Mutations in a minibinder against human ephrin type-B receptor 4

The target was human ephrin type-B receptor 4.

Target sequence: AGHHHHHHEETLLNTKLETADLKWVTFPQVDGQWEELSGLDEEQHSVRTYEVCDVQRAPGQAHWLRTGWVPRRGAVHVYATLRFTMLECLSLPRAGRSCKETFTVFYYESDADTATALTPAWMENPYIKVDTVAAEHLTRKRPGAEATGKVNVKTLRLGPLSKAGFYLAFQDQGACMALLSLHLFYKK

Starting binder sequence: RRERFSERQIQEFYEYLLLLIYLRRSKDFNDGEEELYKKLMKKFKRRFGIDFFFFFRDFRFRR

The predicted pose of the binder on its target:
């Protein structure tokens, strides 16, 4: 038998449990940036969410979103479970040619909460790319088929980690999406 | 007391929210886009009991 442990995971951050505004950092601070809203969860409780929908912009403009500093508490690998929804580009009346149906996840390690609005530079190196995430379920109704509305859930693994903590970052390059929740945890 | 939303209802909530955000950011609606915006606002309120203008005002107030 196991060691009577029903939970082999330790939570580092769960946005569904946050009671105050997240106030994550965005870059650049321009029209079309990520915006924090009060969304709803399955129990109709308020949950802090982030939305971005700048689909008419010229190619090459990225909108970044970075969490607060997260202590790793000795974890070598951290898991990030993302719940998100994403609109199909064809559903948007005037979506530009650069409309995307993906976003990219990065992390940056540091031994203290030293990042600012301008540092580290908002790019791969010093940020470490984890994955470019595509929606398994886009929000559309296929002709002749029943609607299958589902929320996308993706779990990514960060690391190996060696510094005291890290930031998780999200890069949008022209999608229309909502990040419903982020759960950061590690396995004991 | 409150009934749980199904996964489909959650997806629809954010679908409507994203479409409304997209359309609200557009400053030059054609007649079709304006009609869609009004229809979506009504559906949003009917299905979720939330007035989108109030929800959007709360978002902007917090920023």
């Amino acid at each position: 038998a196991g060691h009577h442990h029903h939970h082999h995971e330790e939570t580092l951050l769960n946005t569904k449990l946050e009671t105050a505004d997240l106030k994550w950092v965005t870059f650049p601070q321009v029209d079309g940036q990520w915006e924090e809203l009060s969304g709803l969860d399955e129990e109709q409780h308020s949950v802090r969410t982030y939305e971005v929908c700048d689909v008419q912009r010229a190619p090459g403009q990225a909108h970044w979103l970075r969490t607060g500093w997260v202590p790793r508490r000795g974890a070598v690998h951290v898991y990030a479970t993302l719940r998100f929804t994403m609109l199909e580009c064809l559903s948007l009346p005037r979506a530009g040619r650069s409309c995307k149906e993906t976003f990219t996840v990065f992390y940056y390690e540091s031994d203290a909460d030293t990042a600012t609005a301008l540092t580290p530079a908002w790019m791969e190196n010093p940020y470490i790319k984890v994955d470019t995430v595509a929606a398994e379920h886009l929000t559309r109704k296929r002709p002749g088929a029943e609607a299958t509305g589902k929320v996308n859930v993706k779990t990514l693994r960060l690391g190996p980690l060696s510094k005291a903590g890290f930031y998780l970052a999200f890069q949008d390059q022209g999608a229309c999406m909502a990040l419903l929740s982020l759960h950061l945890f590690y396995k004991k | 007391r409150r009934e749980r939303f199904s996964e489909r209802q959650i997806q629809e909530f954010y679908e409507y929210l994203l479409l409304l955000i997209y359309l609200r950011r557009s400053k030059d609606f054609n007649d079709g886009e304006e009609e869609l915006y009004k229809k979506l606002m009504k559906k949003f309120k009917r299905r979720f009991g939330i007035d989108f203008f109030f929800f959007f005002r709360d978002f902007r107030f917090r920023r």

All structures and effects on binding described here were computed, and none was tested by experiment.

The first trial changed the binder's phenylalanine 13 to tyrosine, leucine 17 to phenylalanine and aspartate 28 to glutamate. It ranked worse than the starting design, which remained the reference. Tyr13 kept the packing against the target's Leu40 but lost Gly39, while Phe17 met the same target residues as leucine had, Leu37 and Glu51. Position 28 stayed peripheral. The bulkier side chains may have fitted less well, but the contacts singled out no cause.

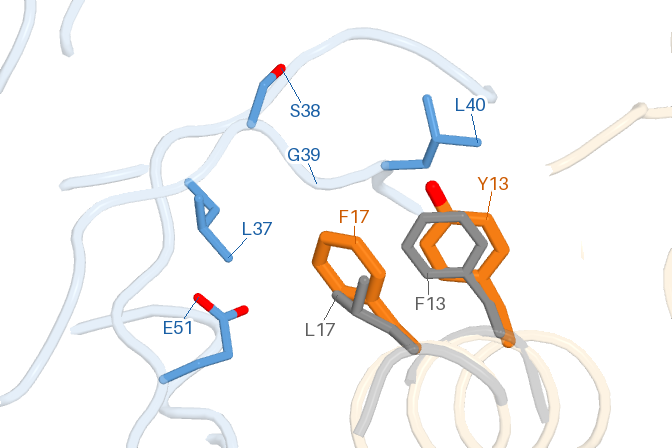
Leucine 17 to phenylalanine and phenylalanine 13 to tyrosine near target Leu37, Gly39, Leu40 and Glu51, with old side chains gray, new ones orange and target residues blue. These views use one predicted model apiece and draw its polar contacts as dashes; the description keeps to bonds found in a majority of the models.

In the second trial, arginine 25 to proline and arginine 63 to glutamate were predicted to impair binding severely, and the model could no longer place the binder reliably. Arg25 had lain against the target's Gly32 and formed a salt bridge with its Asp54, whereas Arg63 had no stable partner. Proline removes that charge and restricts the backbone, making it the likelier cause.

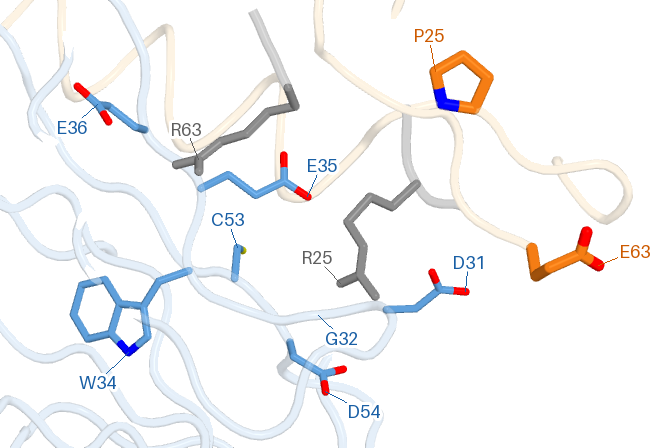
Arginine 25 to proline and arginine 63 to glutamate, overlaid on the earlier pose, with target Gly32, Cys53 and Asp54.

The third trial combined glutamate 15 to tyrosine, leucine 19 to methionine and phenylalanine 55 to valine. The variant was superior by the score and became the reference. Glu15 had touched the target's Leu87 and Thr139; Tyr15 instead lay against Thr139, Lys141 and Ala147, whose nonpolar portions could suit an aromatic ring. The longer, flexible Met19 kept target Leu87 and reached Pro93. Val55 still packed on target Leu37 and formed a backbone hydrogen bond with Ser38. Any of the three could have contributed.

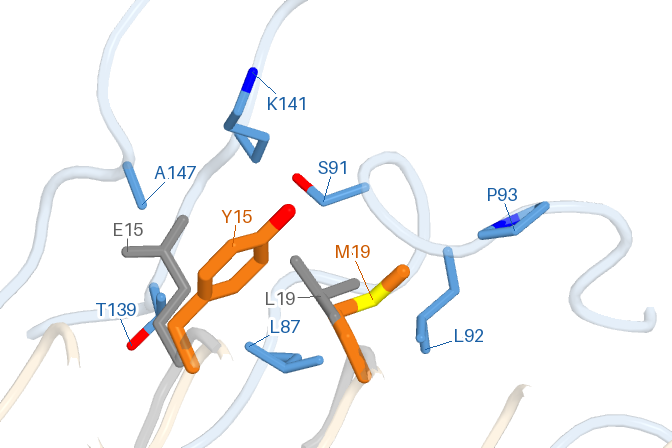
Glutamate 15 to tyrosine and leucine 19 to methionine beside target Leu87, Pro93, Thr139, Lys141 and Ala147.

Phenylalanine 29 to leucine, arginine 60 to glutamine and arginine 62 to leucine, in the fourth trial, were predicted to be harmless, and the reference stood. Leu29 largely gave up the ring's packing on the target's Arg94, which therefore seemed dispensable. The two arginines, in the binder's tail, had only grazed the target.

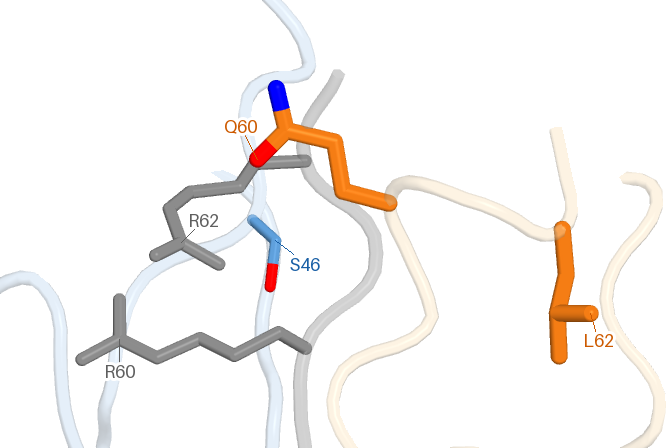
Arginine 60 to glutamine and arginine 62 to leucine near target Ser46, with the old binder overlaid on the new pose.

The fifth trial, arginine 4 to leucine with leucine 17 to proline, was inferior by the score. Position 4 was marginal before and after, but Leu17 had packed on the target's Leu37 and Glu51, and Pro17 only brushed Glu51. The pose shifted, and the binder's Phe5 lost its backbone hydrogen bond to target Glu42. Proline lacks the amide hydrogen that a helix needs and probably distorted the binder's first helix.

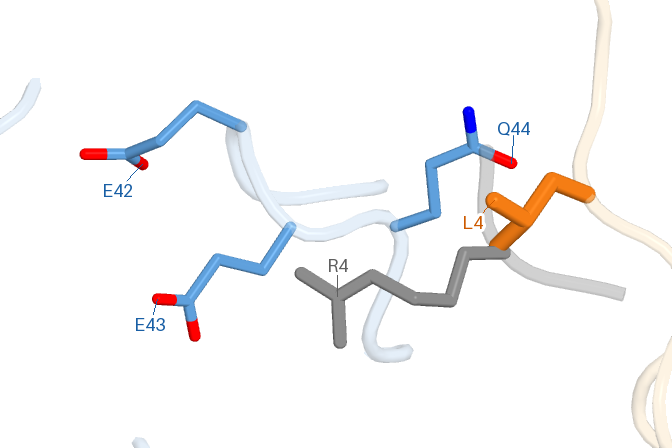
Arginine 4 to leucine beside target Glu42, Glu43 and Gln44.

The sixth trial changed isoleucine 10 to aspartate, glutamine 11 to arginine and valine 55 to methionine, and ranked far worse. Ile10 had rested on the target's Leu40, Asp41 and Glu42. Asp10 made no lasting contact, plausibly because it was less hydrophobic and was repelled by those acidic residues. Arg11 stayed along the target loop at Gly149 but lost glutamine's hydrogen bond to Thr139. Met55 preserved valine's contacts.

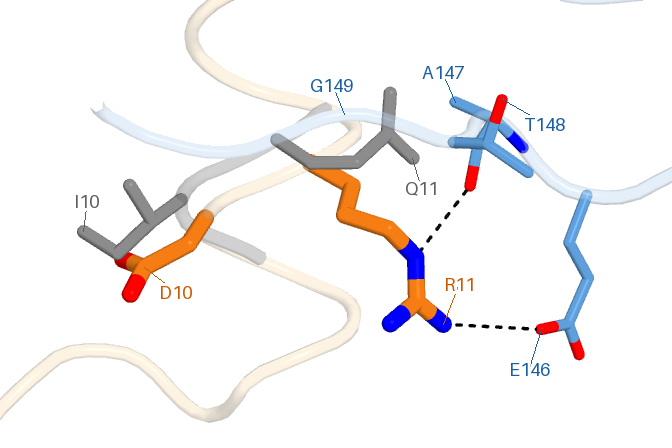
Glutamine 11 to arginine and isoleucine 10 to aspartate, with target Glu146 to Gly149 and the old binder overlaid on the new pose.

In the seventh trial, phenylalanine 5 to asparagine, phenylalanine 13 to valine and phenylalanine 56 to leucine were together predicted to be harmful. The rings had covered a target strand: Phe5 at Leu40 and Gln44, Phe13 at Gly39 and Leu40, and Phe56 at Leu37. None of the smaller replacements held a contact, and the backbone bond to target Glu42 vanished too. Reduced burial of nonpolar surface was a likely explanation.

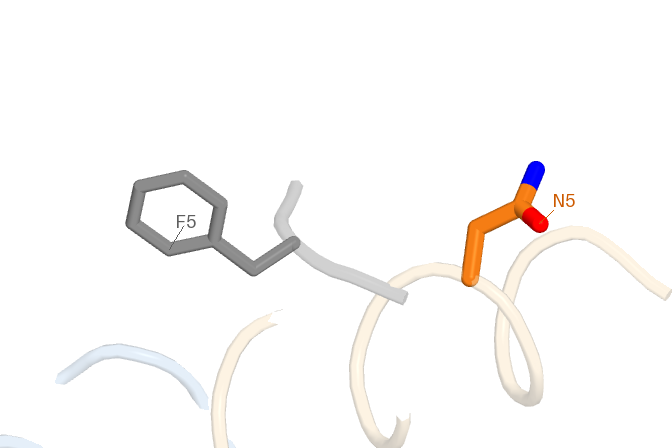
Phenylalanine 5 to asparagine, with the old binder overlaid on the new pose and no target residue close enough to draw.

Phenylalanine 13 to asparagine and phenylalanine 56 to arginine also ranked worse in the eighth trial. Asn13 left the target's Gly39 and Leu40, and Arg56 scarcely reached Leu37. Polar groups are poor partners for leucine side chains. Because these two rings were again removed together, their separate importance stayed unresolved.

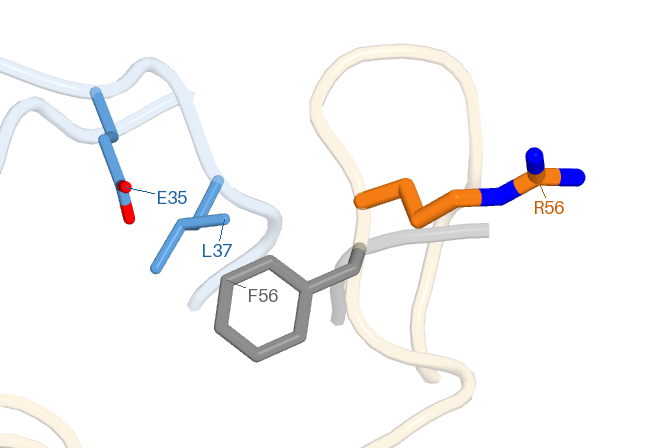
Phenylalanine 56 to arginine near target Glu35 and Leu37.

The ninth trial introduced isoleucine 10 to threonine, glutamine 11 to lysine and valine 55 to isoleucine, which were predicted to impair binding. Thr10 traded its packing for a hydrogen bond to the backbone of target Asp41. Lys11 bonded to the backbone of target Gly149 instead of to Thr139, and Ile55 lost both Leu37 and the Ser38 bond. The new polar contacts apparently did not repay the lost packing.

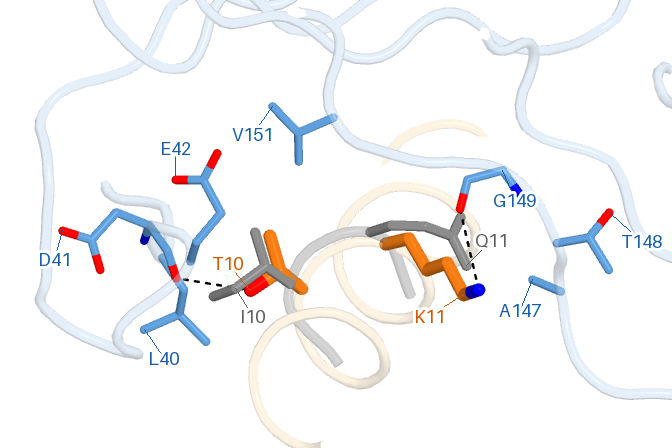
Glutamine 11 to lysine and isoleucine 10 to threonine among target Leu40, Asp41, Glu42, Thr148 and Gly149.

Leucine 17 to valine, glutamate 33 to valine and valine 55 to lysine made the tenth trial inferior by the score. The shorter Val17 kept the target's Glu51 but no longer reached Leu37, and Val33 gave up a salt bridge with target Arg94. Lys55 hydrogen-bonded to target Ser38, but also left Leu37 and brought a positive charge near Arg48. Each mutation carried a plausible cost.

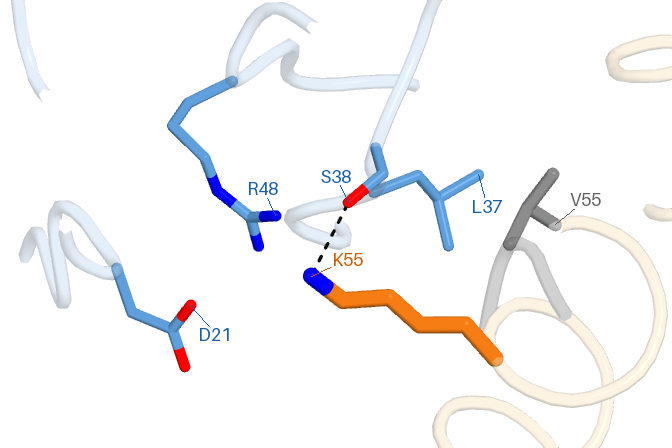
Valine 55 to lysine near target Leu37, Ser38 and Arg48.

In the eleventh trial, arginine 4 to lysine and tyrosine 14 to lysine were predicted to be very harmful. Position 4 remained at the margin. Tyr14, by contrast, had nestled among the target's Gly39, Thr49, Thr85, Ala178 and Leu180 while hydrogen-bonding to the Leu40 backbone. Lys14 touched only Thr85 and Val151. A slender, charged chain probably could not replace a ring that filled this largely nonpolar site and supplied a well-placed hydroxyl.

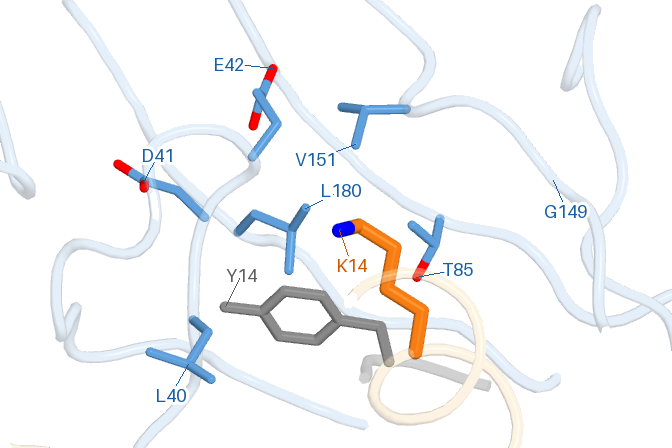
Tyrosine 14 to lysine among target Leu40, Thr85, Val151 and Leu180.

The twelfth trial, phenylalanine 59 to proline with arginine 60 to phenylalanine, ranked about level with the reference and was not kept. The backbone hydrogen bond from position 59 moved from the target's Ser38 to Ser46, and Phe60 found no steady partner. The tail seemed able to rearrange at little cost.

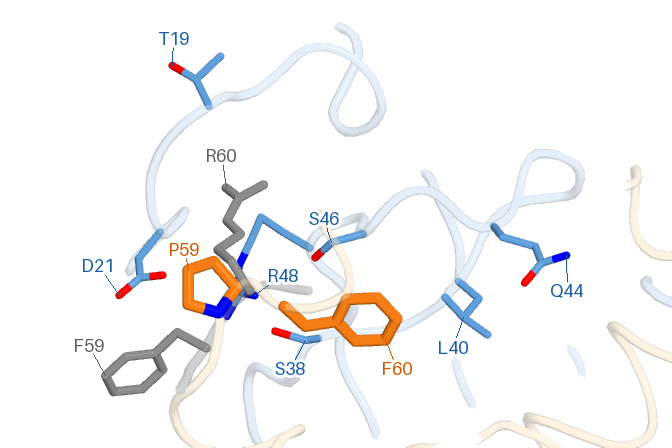
Phenylalanine 59 to proline and arginine 60 to phenylalanine near target Ser38, Ser46 and Arg48.

Glutamine 11 to valine and arginine 60 to glycine were predicted to improve binding in the thirteenth trial, and this variant became the reference. Val11 exchanged the hydrogen bond to the target's Thr139 for packing against it, while keeping Gly149 and Lys150. A compact nonpolar group may have suited this spot better than the long polar ones. Gly60 held no contact, but its flexibility may have helped the binder's Phe59 settle onto target Ser38 and Leu40. Neither mutation was tested alone.

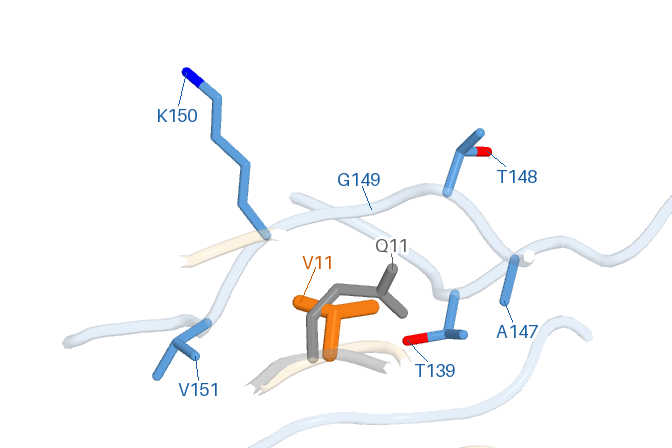
Glutamine 11 to valine beside target Thr139, Gly149 and Lys150.

The fourteenth trial changed aspartate 31 to lysine and arginine 47 to lysine, with essentially no predicted effect, so the reference was retained. Position 31 stayed off the interface. Lys47 lost arginine's salt bridge with the target's Glu146, suggesting that this ion pair added little.

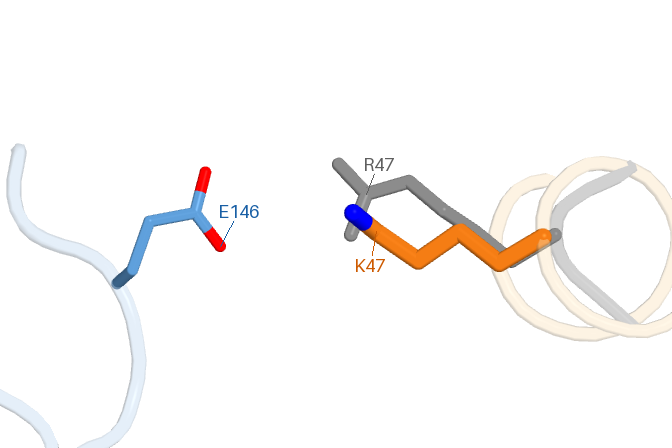
Arginine 47 to lysine with target Glu146.

In the fifteenth trial, phenylalanine 13 to tyrosine and phenylalanine 61 to proline were predicted to be harmless, though they were not adopted. Tyr13 preserved the packing on the target's Gly39 and Leu40 and added a hydrogen bond to the Ser38 backbone. Pro61 abandoned target Leu40 and His45. Either the effects offset each other or both were small; tyrosine 13 alone now seemed a less likely cause of the first trial's result.

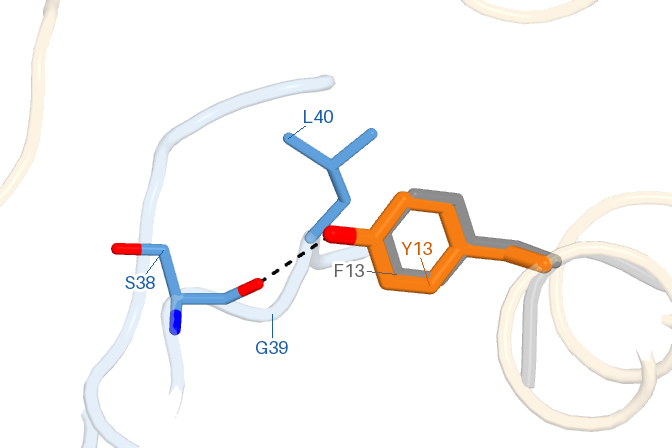
Phenylalanine 13 to tyrosine beside target Ser38, Gly39 and Leu40.

Glutamate 12 to aspartate and leucine 18 to glutamate ranked far worse in the sixteenth trial, which yielded no dependable binding pose. Position 12, near the target's Glu146, kept its charge. Leu18 had been seated among target Glu51, Leu87, Cys176, Met177 and Ala178. Burying a carboxylate in that mostly hydrophobic site, beside another acid, was probably the main penalty.

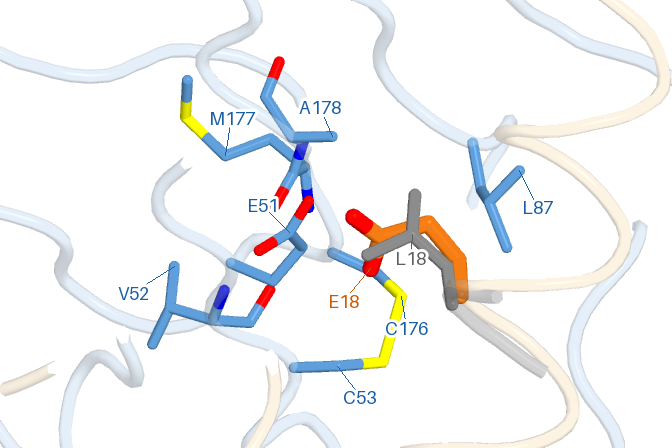
Leucine 18 to glutamate, overlaid on the earlier pose, among target Glu51, Leu87, Cys176, Met177 and Ala178.

The seventeenth trial, phenylalanine 5 to leucine with glutamate 12 to glutamine, was neither superior nor inferior by the score, and the reference held. Leu5 lost the target's Leu40 but kept Glu42, including the backbone bond, and Gln44. Gln12 removed a like-charge encounter with target Glu146 and bonded to the Ala147 backbone, without evident net benefit.

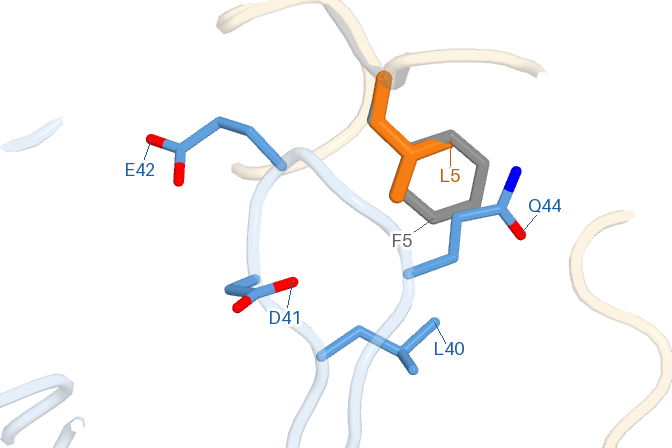
Phenylalanine 5 to leucine beside target Leu40, Glu42 and Gln44.

The eighteenth trial paired arginine 2 to lysine with phenylalanine 5 to leucine and also ranked level, leaving the reference in place. Lys2 loosened arginine's contact with the target's Gln44, and Leu5 behaved as before. Position 5 therefore appeared not to need an aromatic ring.

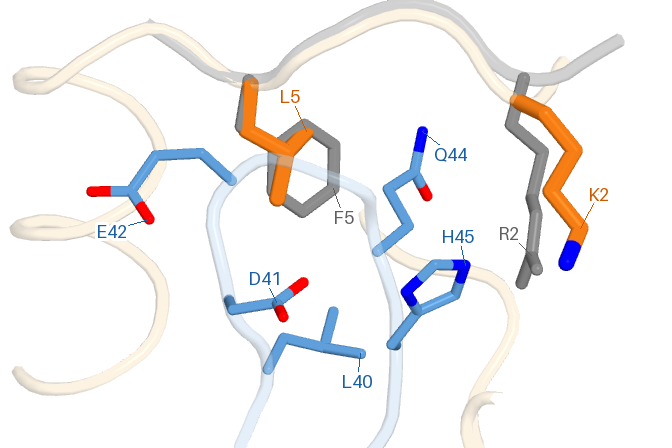
Phenylalanine 5 to leucine and arginine 2 to lysine near target Leu40, Glu42 and Gln44.

The best design came from the thirteenth trial. It carried Val11, Tyr15, Met19, Val55 and Gly60, had a confidently modeled interface, and ranked far better than the start.

Final binder sequence: RRERFSERQIVEFYYYLLMLIYLRRSKDFNDGEEELYKKLMKKFKRRFGIDFFFVFRDFGFRR

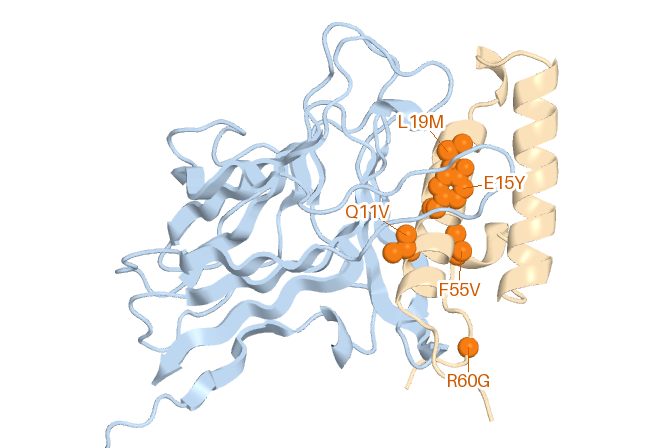
The final complex, with the target pale blue, the binder pale orange and the side chains that differ from the start as orange spheres.

For this target, the predictions favored an unbroken binder helix with a largely nonpolar face, although every position was judged from combined mutations. The strongest apparent needs were tyrosine at 14, near target Ala178 and Leu180, leucine at 18, near Leu87 and Met177, and isoleucine at 10, on Asp41 and Glu42. Arginine at 25, opposite target Asp54, also seemed worth keeping. The target strand from Leu37 to Gln44 was best covered by phenylalanine or leucine at binder position 5, an aromatic ring at 13, leucine at 17, valine at 55 and phenylalanine at 56. Val11 and Tyr15 near target Thr139, and Met19 near Pro93, accompanied the gains. The binder's Tyr22 packed around target Cys53 and Pro93 but was never varied.

The predictions disfavored charges at binder positions 10, 14 and 18, proline at 17 or 25, and small or polar replacements for the rings at 13 and 56. The tail from 59 to 62 tolerated varied side chains, and new hydrogen bonds did not appear to make up for lost packing along the main helix.